The target is a cyclic nucleotide-binding domain-containing protein from Alphaproteobacteria.

Target sequence: MTLDDEIENLKRIPLFSAFEPAALQLLAFSLETRLLRANEVLFRCGEESDGGFVLILGSVGLLTNGEKNVSHVVRPWALIGEMALVAPSRRPVTARAVEPSTVLKITRSFFHQLLEQHPGTAAQVHEFFRKRLMNFARHAASGLAGA

Starting minibinder: MAEELNEEDYEELEEVLKGIVSGRRPNFTKKQKEAAAKLLALGKELLERMDANAEEFDEDDDTDFLIYAEFAVPLQKVVDA

Co-folded model of the target and the binder:
């Protein structure tokens, strides 16, 4: 896969879709590849986060509520752990490879460094998470009112 | 029952999120802490109902679970600050 192909695929991920070209290039150059065997755990529920992952090959199952069964399957190209890029948190689920998979690790410290160097991209990231939280707040209020 | 969020609460949550995302630790106002606490309570109640009525909820509800779970710790830190 060429660097241009990687950049194009990263742009399909909503968080990265409005990144300035220089920020996206730095992101693509700097990510550490991790190979996962089938059934290998990427992270466990309750673990402290230090960042997120981009799934680029294979598939990753998310296990909610401590269940052994996969409740949601993430497919390439997708970001796992969006909020972990900007804020400390505990992993809300266990993530486990369903099949041999490849992820790119993005640490929170690197991500903050990237945003410091690219203020226009930082503004886009802040807007993305603002929308995400506000949409969640409205959906939560609506869902409870409807019940 | 969790309290509803009003327009002022959404405005306060916007400022809370700016603090969380920036990585800075401003002194959050009482109204900001109250708005964060309301959202935590709403999210917790939603998750309890999802657990109790799993067959009523679909894949979009799983997305809400993941979002709440990722926000819960940062929001709790705002409340406790």
């Amino acid at each position: 896969m060429t660097l241009d192909d990687e950049i194009e695929n990263l742009k399909r991920i909503p968080l990265f879709s409005a990144f300035e070209p220089a920020a996206l290039q730095l992101l693509a150059f700097s990510l550490e590849t991790r190979l996962l065997r089938a059934n290998e755990v990427l992270f466990r529920c309750g673990e402290e986060s230090d960042g997120g992952f981009v799934l680029i090959l294979g598939s990753v199952g998310l296990l909610t509520n401590g269940e052994k069964n996969v409740s949601h399957v993430v497919r390439p190209w997708a970001l796992i752990g969006e909020m972990a890029l900007v804020a400390p948190s505990r992993r809300p689920v266990t993530a486990r490879a369903v099949e041999p998979s490849t992820v790119l690790k993005i640490t929170r410290s690197f991500f903050h460094q990237l945003l410091e160097q690219h203020p226009g991209t930082a503004a886009q990231v802040h807007e993305f998470f603002r929308k995400r939280l506000m949409n969640f707040a409205r959906h939560a209020a609506s869902g409870l009112a409807g019940a | 029952m969790a309290e509803e969020l009003n327009e002022e609460d959404y405005e306060e949550l916007e400022e809370v999120l700016k603090g969380i995302v920036s990585g800075r630790r401003p002194n959050f106002t009482k109204k900001q802490k109250e708005a964060a606490a309301k959202l935590l309570a709403l999210g917790k109640e939603l998750l309890e109902r999802m657990d109790a009525n799993a067959e009523e909820f679909d894949e979009d509800d799983d997305t809400d679970f993941l979002i709440y779970a990722e926000f819960a710790v940062p929001l709790q830190k705002v409340v406790d600050a």

All structures and binding outcomes here come from computation, not measurement.

## Trial 1: Glu45Gln

Replacing the binder's Glu45 with glutamine leaves predicted affinity about the same. Either side chain rests against target Leu144 from helix 2, so the charge seems unimportant here. The starting sequence remains the working design.

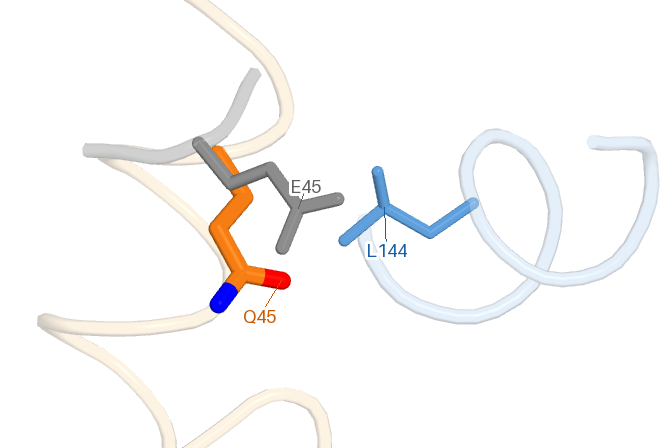
Glu45Gln beside target Leu144, with the old side chain in gray, the new one in orange and the target in blue. Throughout, dashed lines are the polar contacts of just the one model drawn; only those that persist from model to model count as bonds in the text.

## Trial 2: Leu66Arg and Tyr68Val

The calculation strongly disfavors Leu66Arg with Tyr68Val, and both are dropped. In helix 3, Leu66 grazes target Leu62 and Tyr68 lies against target Phe136, but the variant cannot be placed reliably. A charge near a hydrophobic surface, a lost aromatic contact, or both could be responsible.

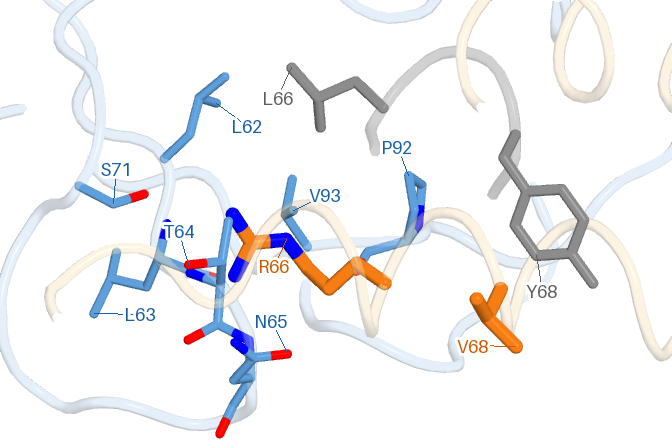
Leu66Arg and Tyr68Val, laid onto the earlier pose near target Leu62, Thr64 and Pro92.

## Trial 3: Leu13Phe and Arg49Pro

Leu13Phe with Arg49Pro ranks far lower and is discarded. Originally, Leu13 in helix 1 meets target Met134, while Arg49 reaches target Leu144 and Ala147. No trustworthy complex emerges afterward. Proline may disrupt helix 2, since it lacks a backbone hydrogen-bond donor, though the pairing leaves the cause open.

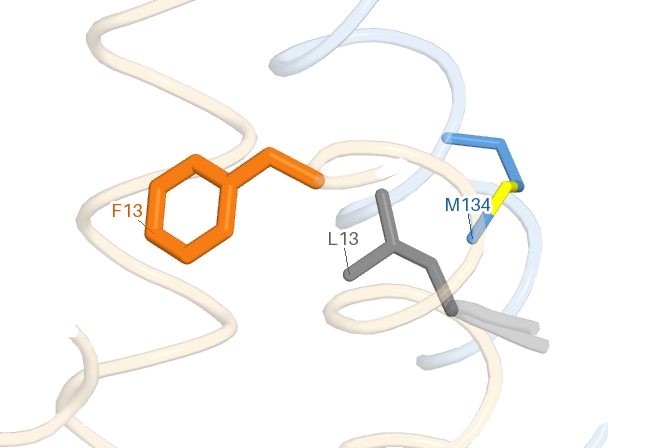
Leu13Phe, laid onto the earlier pose beside target Met134.

## Trial 4: Arg49Gln

Arg49Gln ranks about level and is not kept. Glutamine retains the contact with target Leu144 and gives up target Ala147. Arginine thus appears dispensable, at least when its replacement suits a helix.

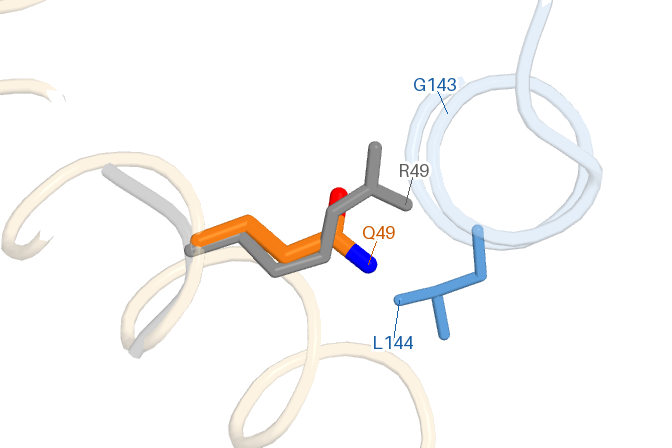
Arg49Gln near target Gly143 and Leu144, with the old binder laid onto the new pose.

## Trial 5: Leu47Ile and Asp62His

With Leu47Ile and Asp62His, predicted affinity rises, and both enter the working design. Binder position 47 has no steady target contact before or after. Asp62 in helix 3 has none either, but histidine there settles against target His72. This ring contact plausibly helps, although its effect is not isolated. Binder Glu70 meanwhile loses contact with target Gly81.

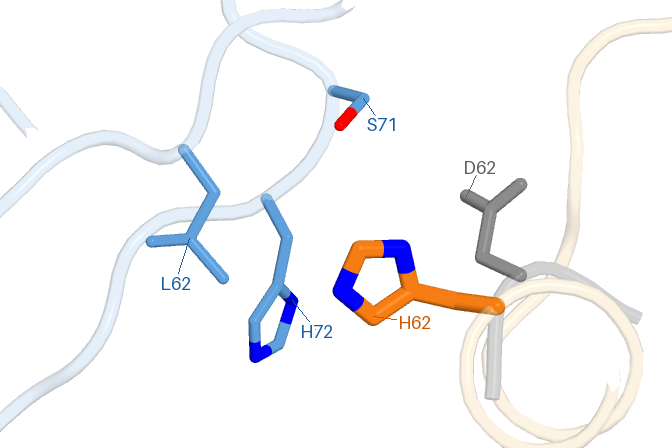
Asp62His with target Leu62, Ser71 and His72.

## Trial 6: Leu39Glu

Leu39Glu makes the modelled interaction far weaker, so leucine stays. From helix 2, it sits against target Leu133, Phe136 and Ala137, whereas the glutamate variant has no convincing placement. The likely problem is burying a carboxylate on a nonpolar patch with nothing to offset its charge.

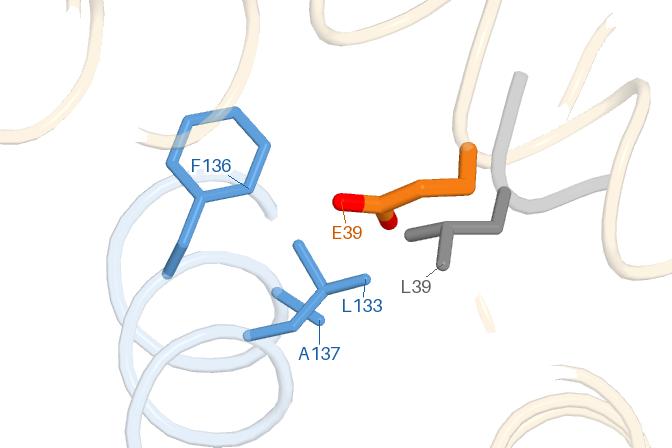
Leu39Glu with target Leu133, Phe136 and Ala137.

## Trial 7: Glu14Ala and Ile20Val

Glu14Ala with Ile20Val, both in helix 1, is expected to hurt and is set aside. Alanine still touches target Arg130 but cannot make glutamate's salt bridge. Binder residue 20 only brushes target Val86 and Ala87, adding Met83 as valine. The missing charge pair is the likelier explanation.

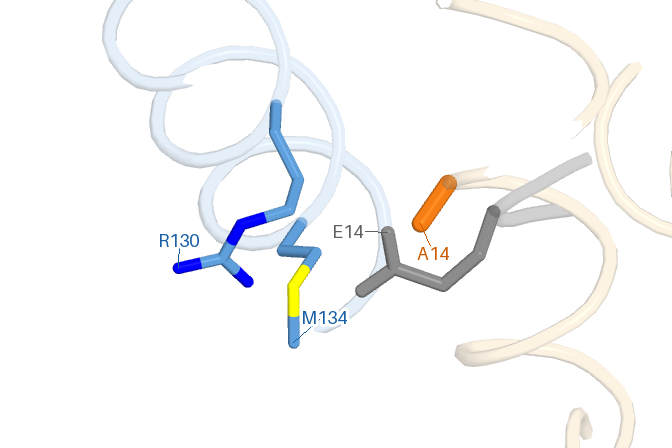
Glu14Ala beside target Arg130 and Met134.

## Trial 8: Val21Met and Asp64Glu

The calculation favors Val21Met with Asp64Glu, and the working design takes both. In helix 1, methionine keeps valine's contacts with target Val86, His126 and Phe129 and also reaches Val125. In helix 3, glutamate stays against target Phe136 and adds a hydrogen bond to His139. Extra reach may help at either site, though contacts elsewhere shift too.

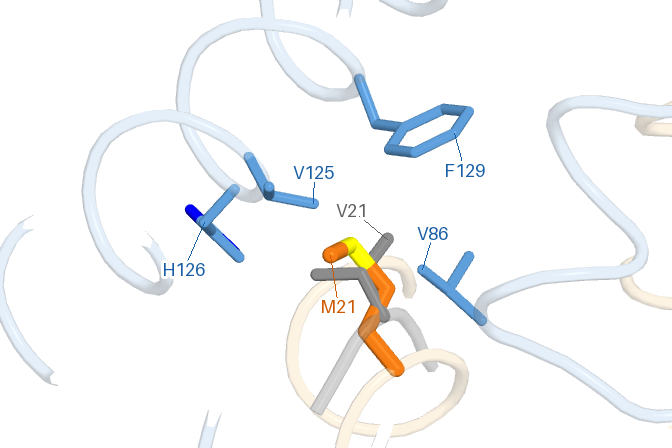
Val21Met among target Val86, Val125, His126 and Phe129.

## Trial 9: Glu14Ile and Leu39Pro

Predicted affinity falls sharply with Glu14Ile and Leu39Pro, and neither is retained. The variant has no dependable binding geometry. Isoleucine cannot form the salt bridge to target Arg130, while proline removes the leucine facing target Leu133, Phe136 and Ala137 and may bend helix 2. Both could contribute.

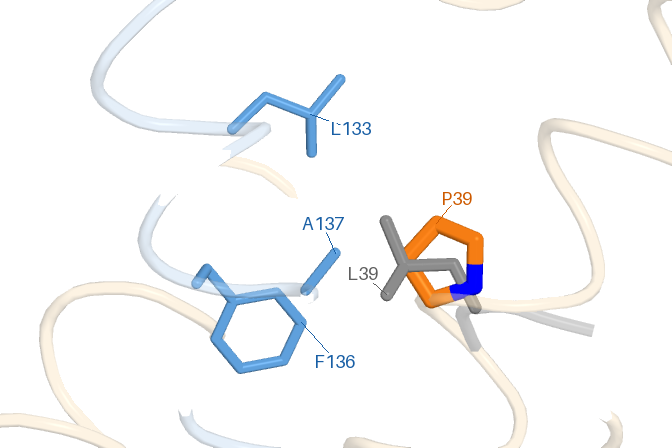
Leu39Pro with target Leu133, Phe136 and Ala137.

## Trial 10: Phe71Trp

Phe71Trp leaves the ranking essentially unchanged and is not adopted. In helix 3, phenylalanine contacts target Met83, Arg132 and Leu133. Tryptophan trades Arg132 for target Phe129 and Phe136, while binder Leu17 loses its contact with Leu133. The larger ring seems to fit by redistributing the packing, with no net benefit.

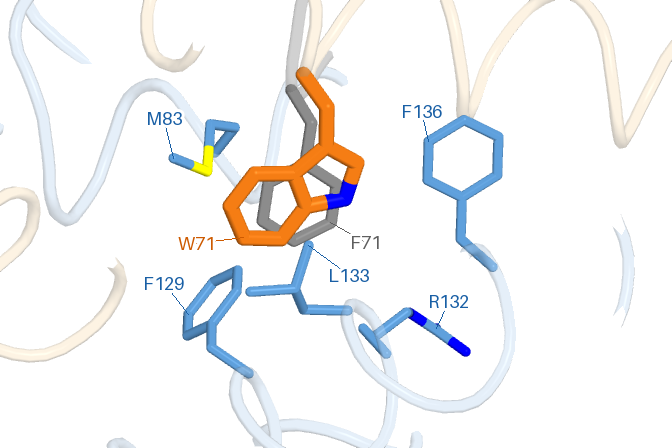
Phe71Trp among target Met83, Phe129, Arg132, Leu133 and Phe136.

## Trial 11: Ser22Gly and Glu64Asp

Combining Ser22Gly with the reversion Glu64Asp ranks lower, so the working design stands. Binder position 22 has no steady target contact in either form. Aspartate still touches target Phe136 and hydrogen-bonds to His139, but binder His62, Phe65 and Phe71 lose contacts with target His72, Val93 and Arg132, respectively. The shorter side chain may shift helix 3, or glycine may loosen helix 1.

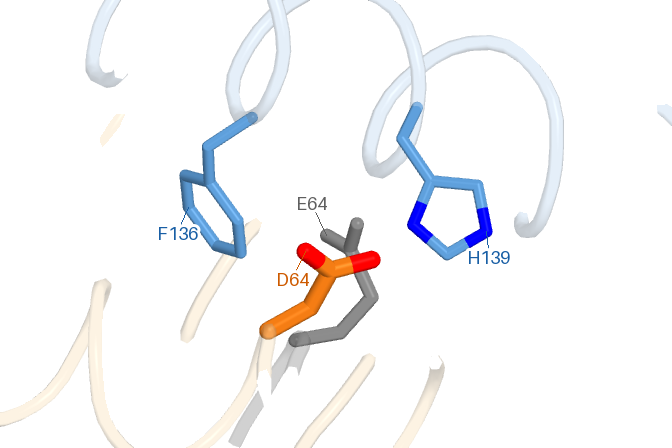
Glu64Asp beside target Phe136 and His139.

## Trial 12: Ala52Phe and Phe57Glu

Ala52Phe with Phe57Glu makes little difference to predicted affinity, and the pair is left out. Neither residue at position 52 in helix 2 steadily engages the target. Glutamate loses the contact that Phe57 makes from a binder loop to target Val70, suggesting that this contact matters little.

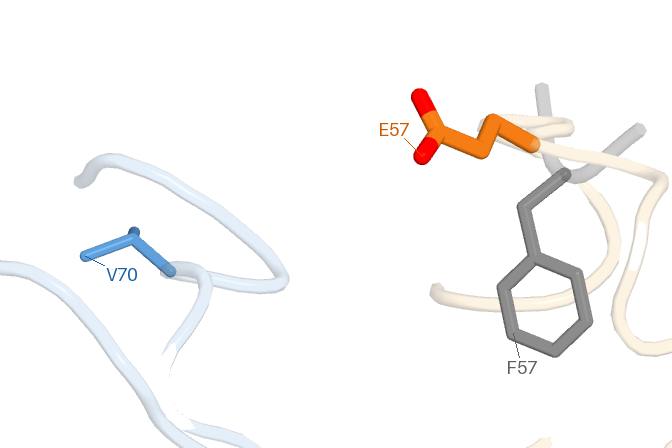
Phe57Glu near target Val70.

## Trial 13: Leu13Ala and Leu17Gly

The modelled interaction gets much weaker with Leu13Ala and Leu17Gly, and both are rejected. Binder Leu13 only skims the target at this stage, but Leu17 nestles against target Phe129, Arg130 and Leu133. With both shortened, no reliable complex is predicted. Lost hydrophobic bulk and a flexible glycine within helix 1 are plausible causes.

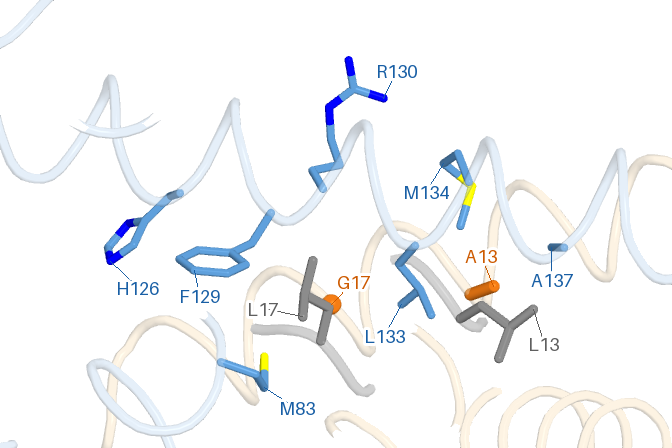
Leu13Ala and Leu17Gly near target Phe129, Arg130, Leu133 and Met134.

## Trial 14: Met21Ser and Leu46Phe

Met21Ser with Leu46Phe is strongly disfavored and goes no further. The binder's placement becomes uncertain. Small, polar serine probably cannot fill methionine's space among target Val86, Val125, His126 and Phe129, while phenylalanine may crowd the spot where Leu46 meets target Phe136 and Ala140.

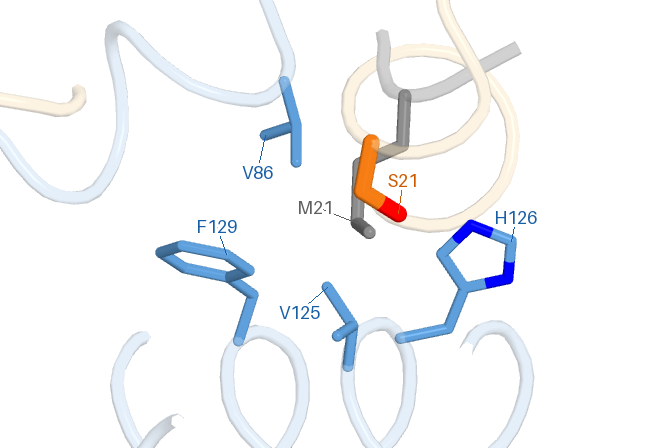
Met21Ser among target Val86, Val125, His126 and Phe129.

## Trial 15: Pro74Met

Pro74Met ranks far higher and joins the working design. Proline touches target Ser89, while methionine only grazes target Met83, which hardly explains so large a gain. Removing proline may instead let helix 3 relax and the binder reseat. Consistent with that, binder Tyr10 gains target Met134, Ile47 gains target Phe136, and Asp51 hydrogen-bonds to target Thr64, although some other contacts disappear.

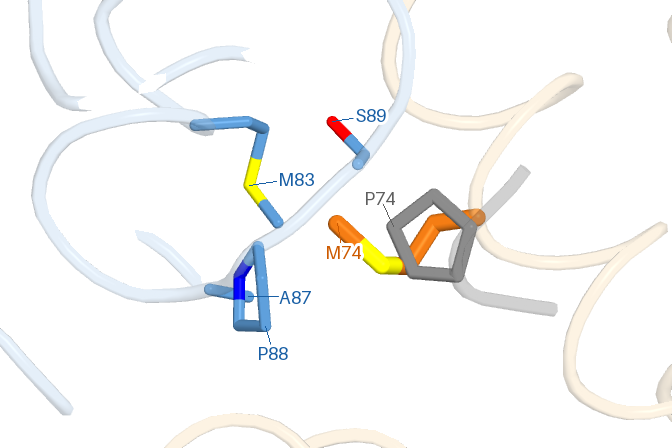
Pro74Met near target Met83, Ala87, Pro88 and Ser89.

## Trial 16: Glu55Pro

The calculation is indifferent to Glu55Pro, so glutamate stays. Neither side chain makes steady target contact from this part of helix 2. The cost of a helical proline apparently depends on where it sits.

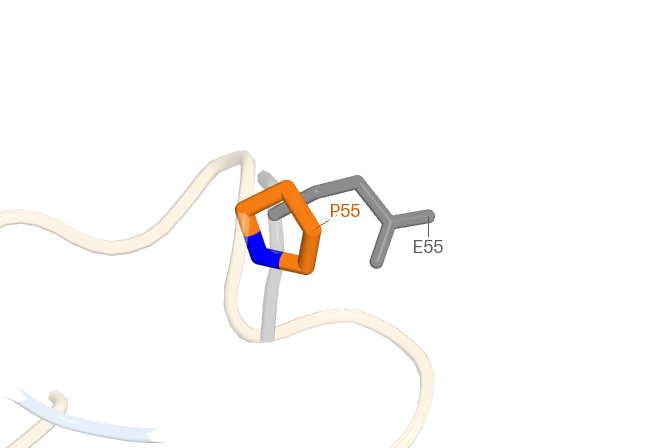
Glu55Pro, with no target residue close enough to draw.

## Trial 17: Glu4Leu and Leu13Phe

Predicted affinity holds steady with Glu4Leu and Leu13Phe, and neither is carried forward. Leucine gives the binder's opening loop a new contact with target Leu144. Phenylalanine rests on target Ala137, where Leu13 only brushed target Leu133 and Met134. Its tolerance here points toward Arg49Pro as the trouble in trial 3, though the surrounding sequence differs.

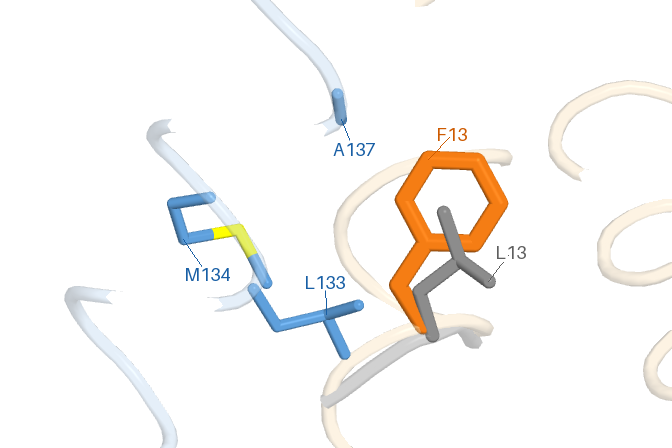
Leu13Phe with target Leu133, Met134 and Ala137.

## The resulting design

The best design comes from trial 15 and carries Val21Met, Leu47Ile, Asp62His, Asp64Glu and Pro74Met. It ranks far above the start, with a confidently predicted interface.

Final sequence: MAEELNEEDYEELEEVLKGIMSGRRPNFTKKQKEAAAKLLALGKELIERMDANAEEFDEDDHTEFLIYAEFAVMLQKVVDA

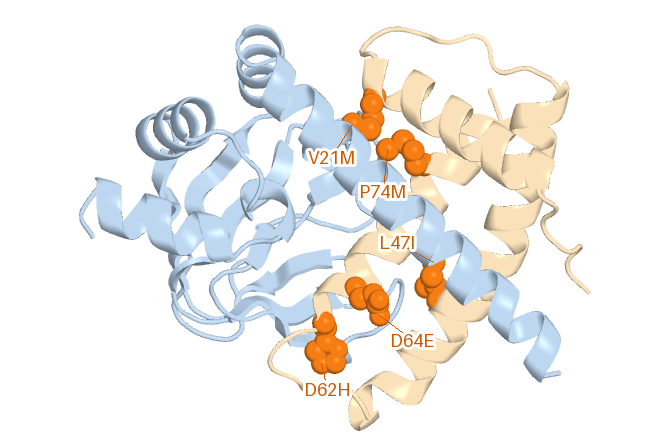
The final complex, with the target in pale blue, the binder in pale orange and side chains changed from the start as orange spheres.

## What this target wants

The predictions favor hydrophobic side chains along the target helix bearing Phe129, Leu133, Phe136 and Ala137. The clearest case is binder Leu39, with paired replacements also supporting Leu17, Met21 and Leu46. Binder position 71 accepts phenylalanine or tryptophan.

Around this core, the favored binder has Glu14 pairing with target Arg130, His62 against target His72, and Glu70 hydrogen-bonding to the backbone of target Met83. Glutamate at binder position 64 ranks above aspartate, but only in paired replacements, and it has no steady contact in the final complex.

The calculation strongly prefers methionine to proline at binder position 74. It argues against a charge at 39 and, less directly, against proline at 39 or 49 and very small residues at 17 or 21. The changes tried at 4, 45, 52, 55 and 57 offer little predicted gain.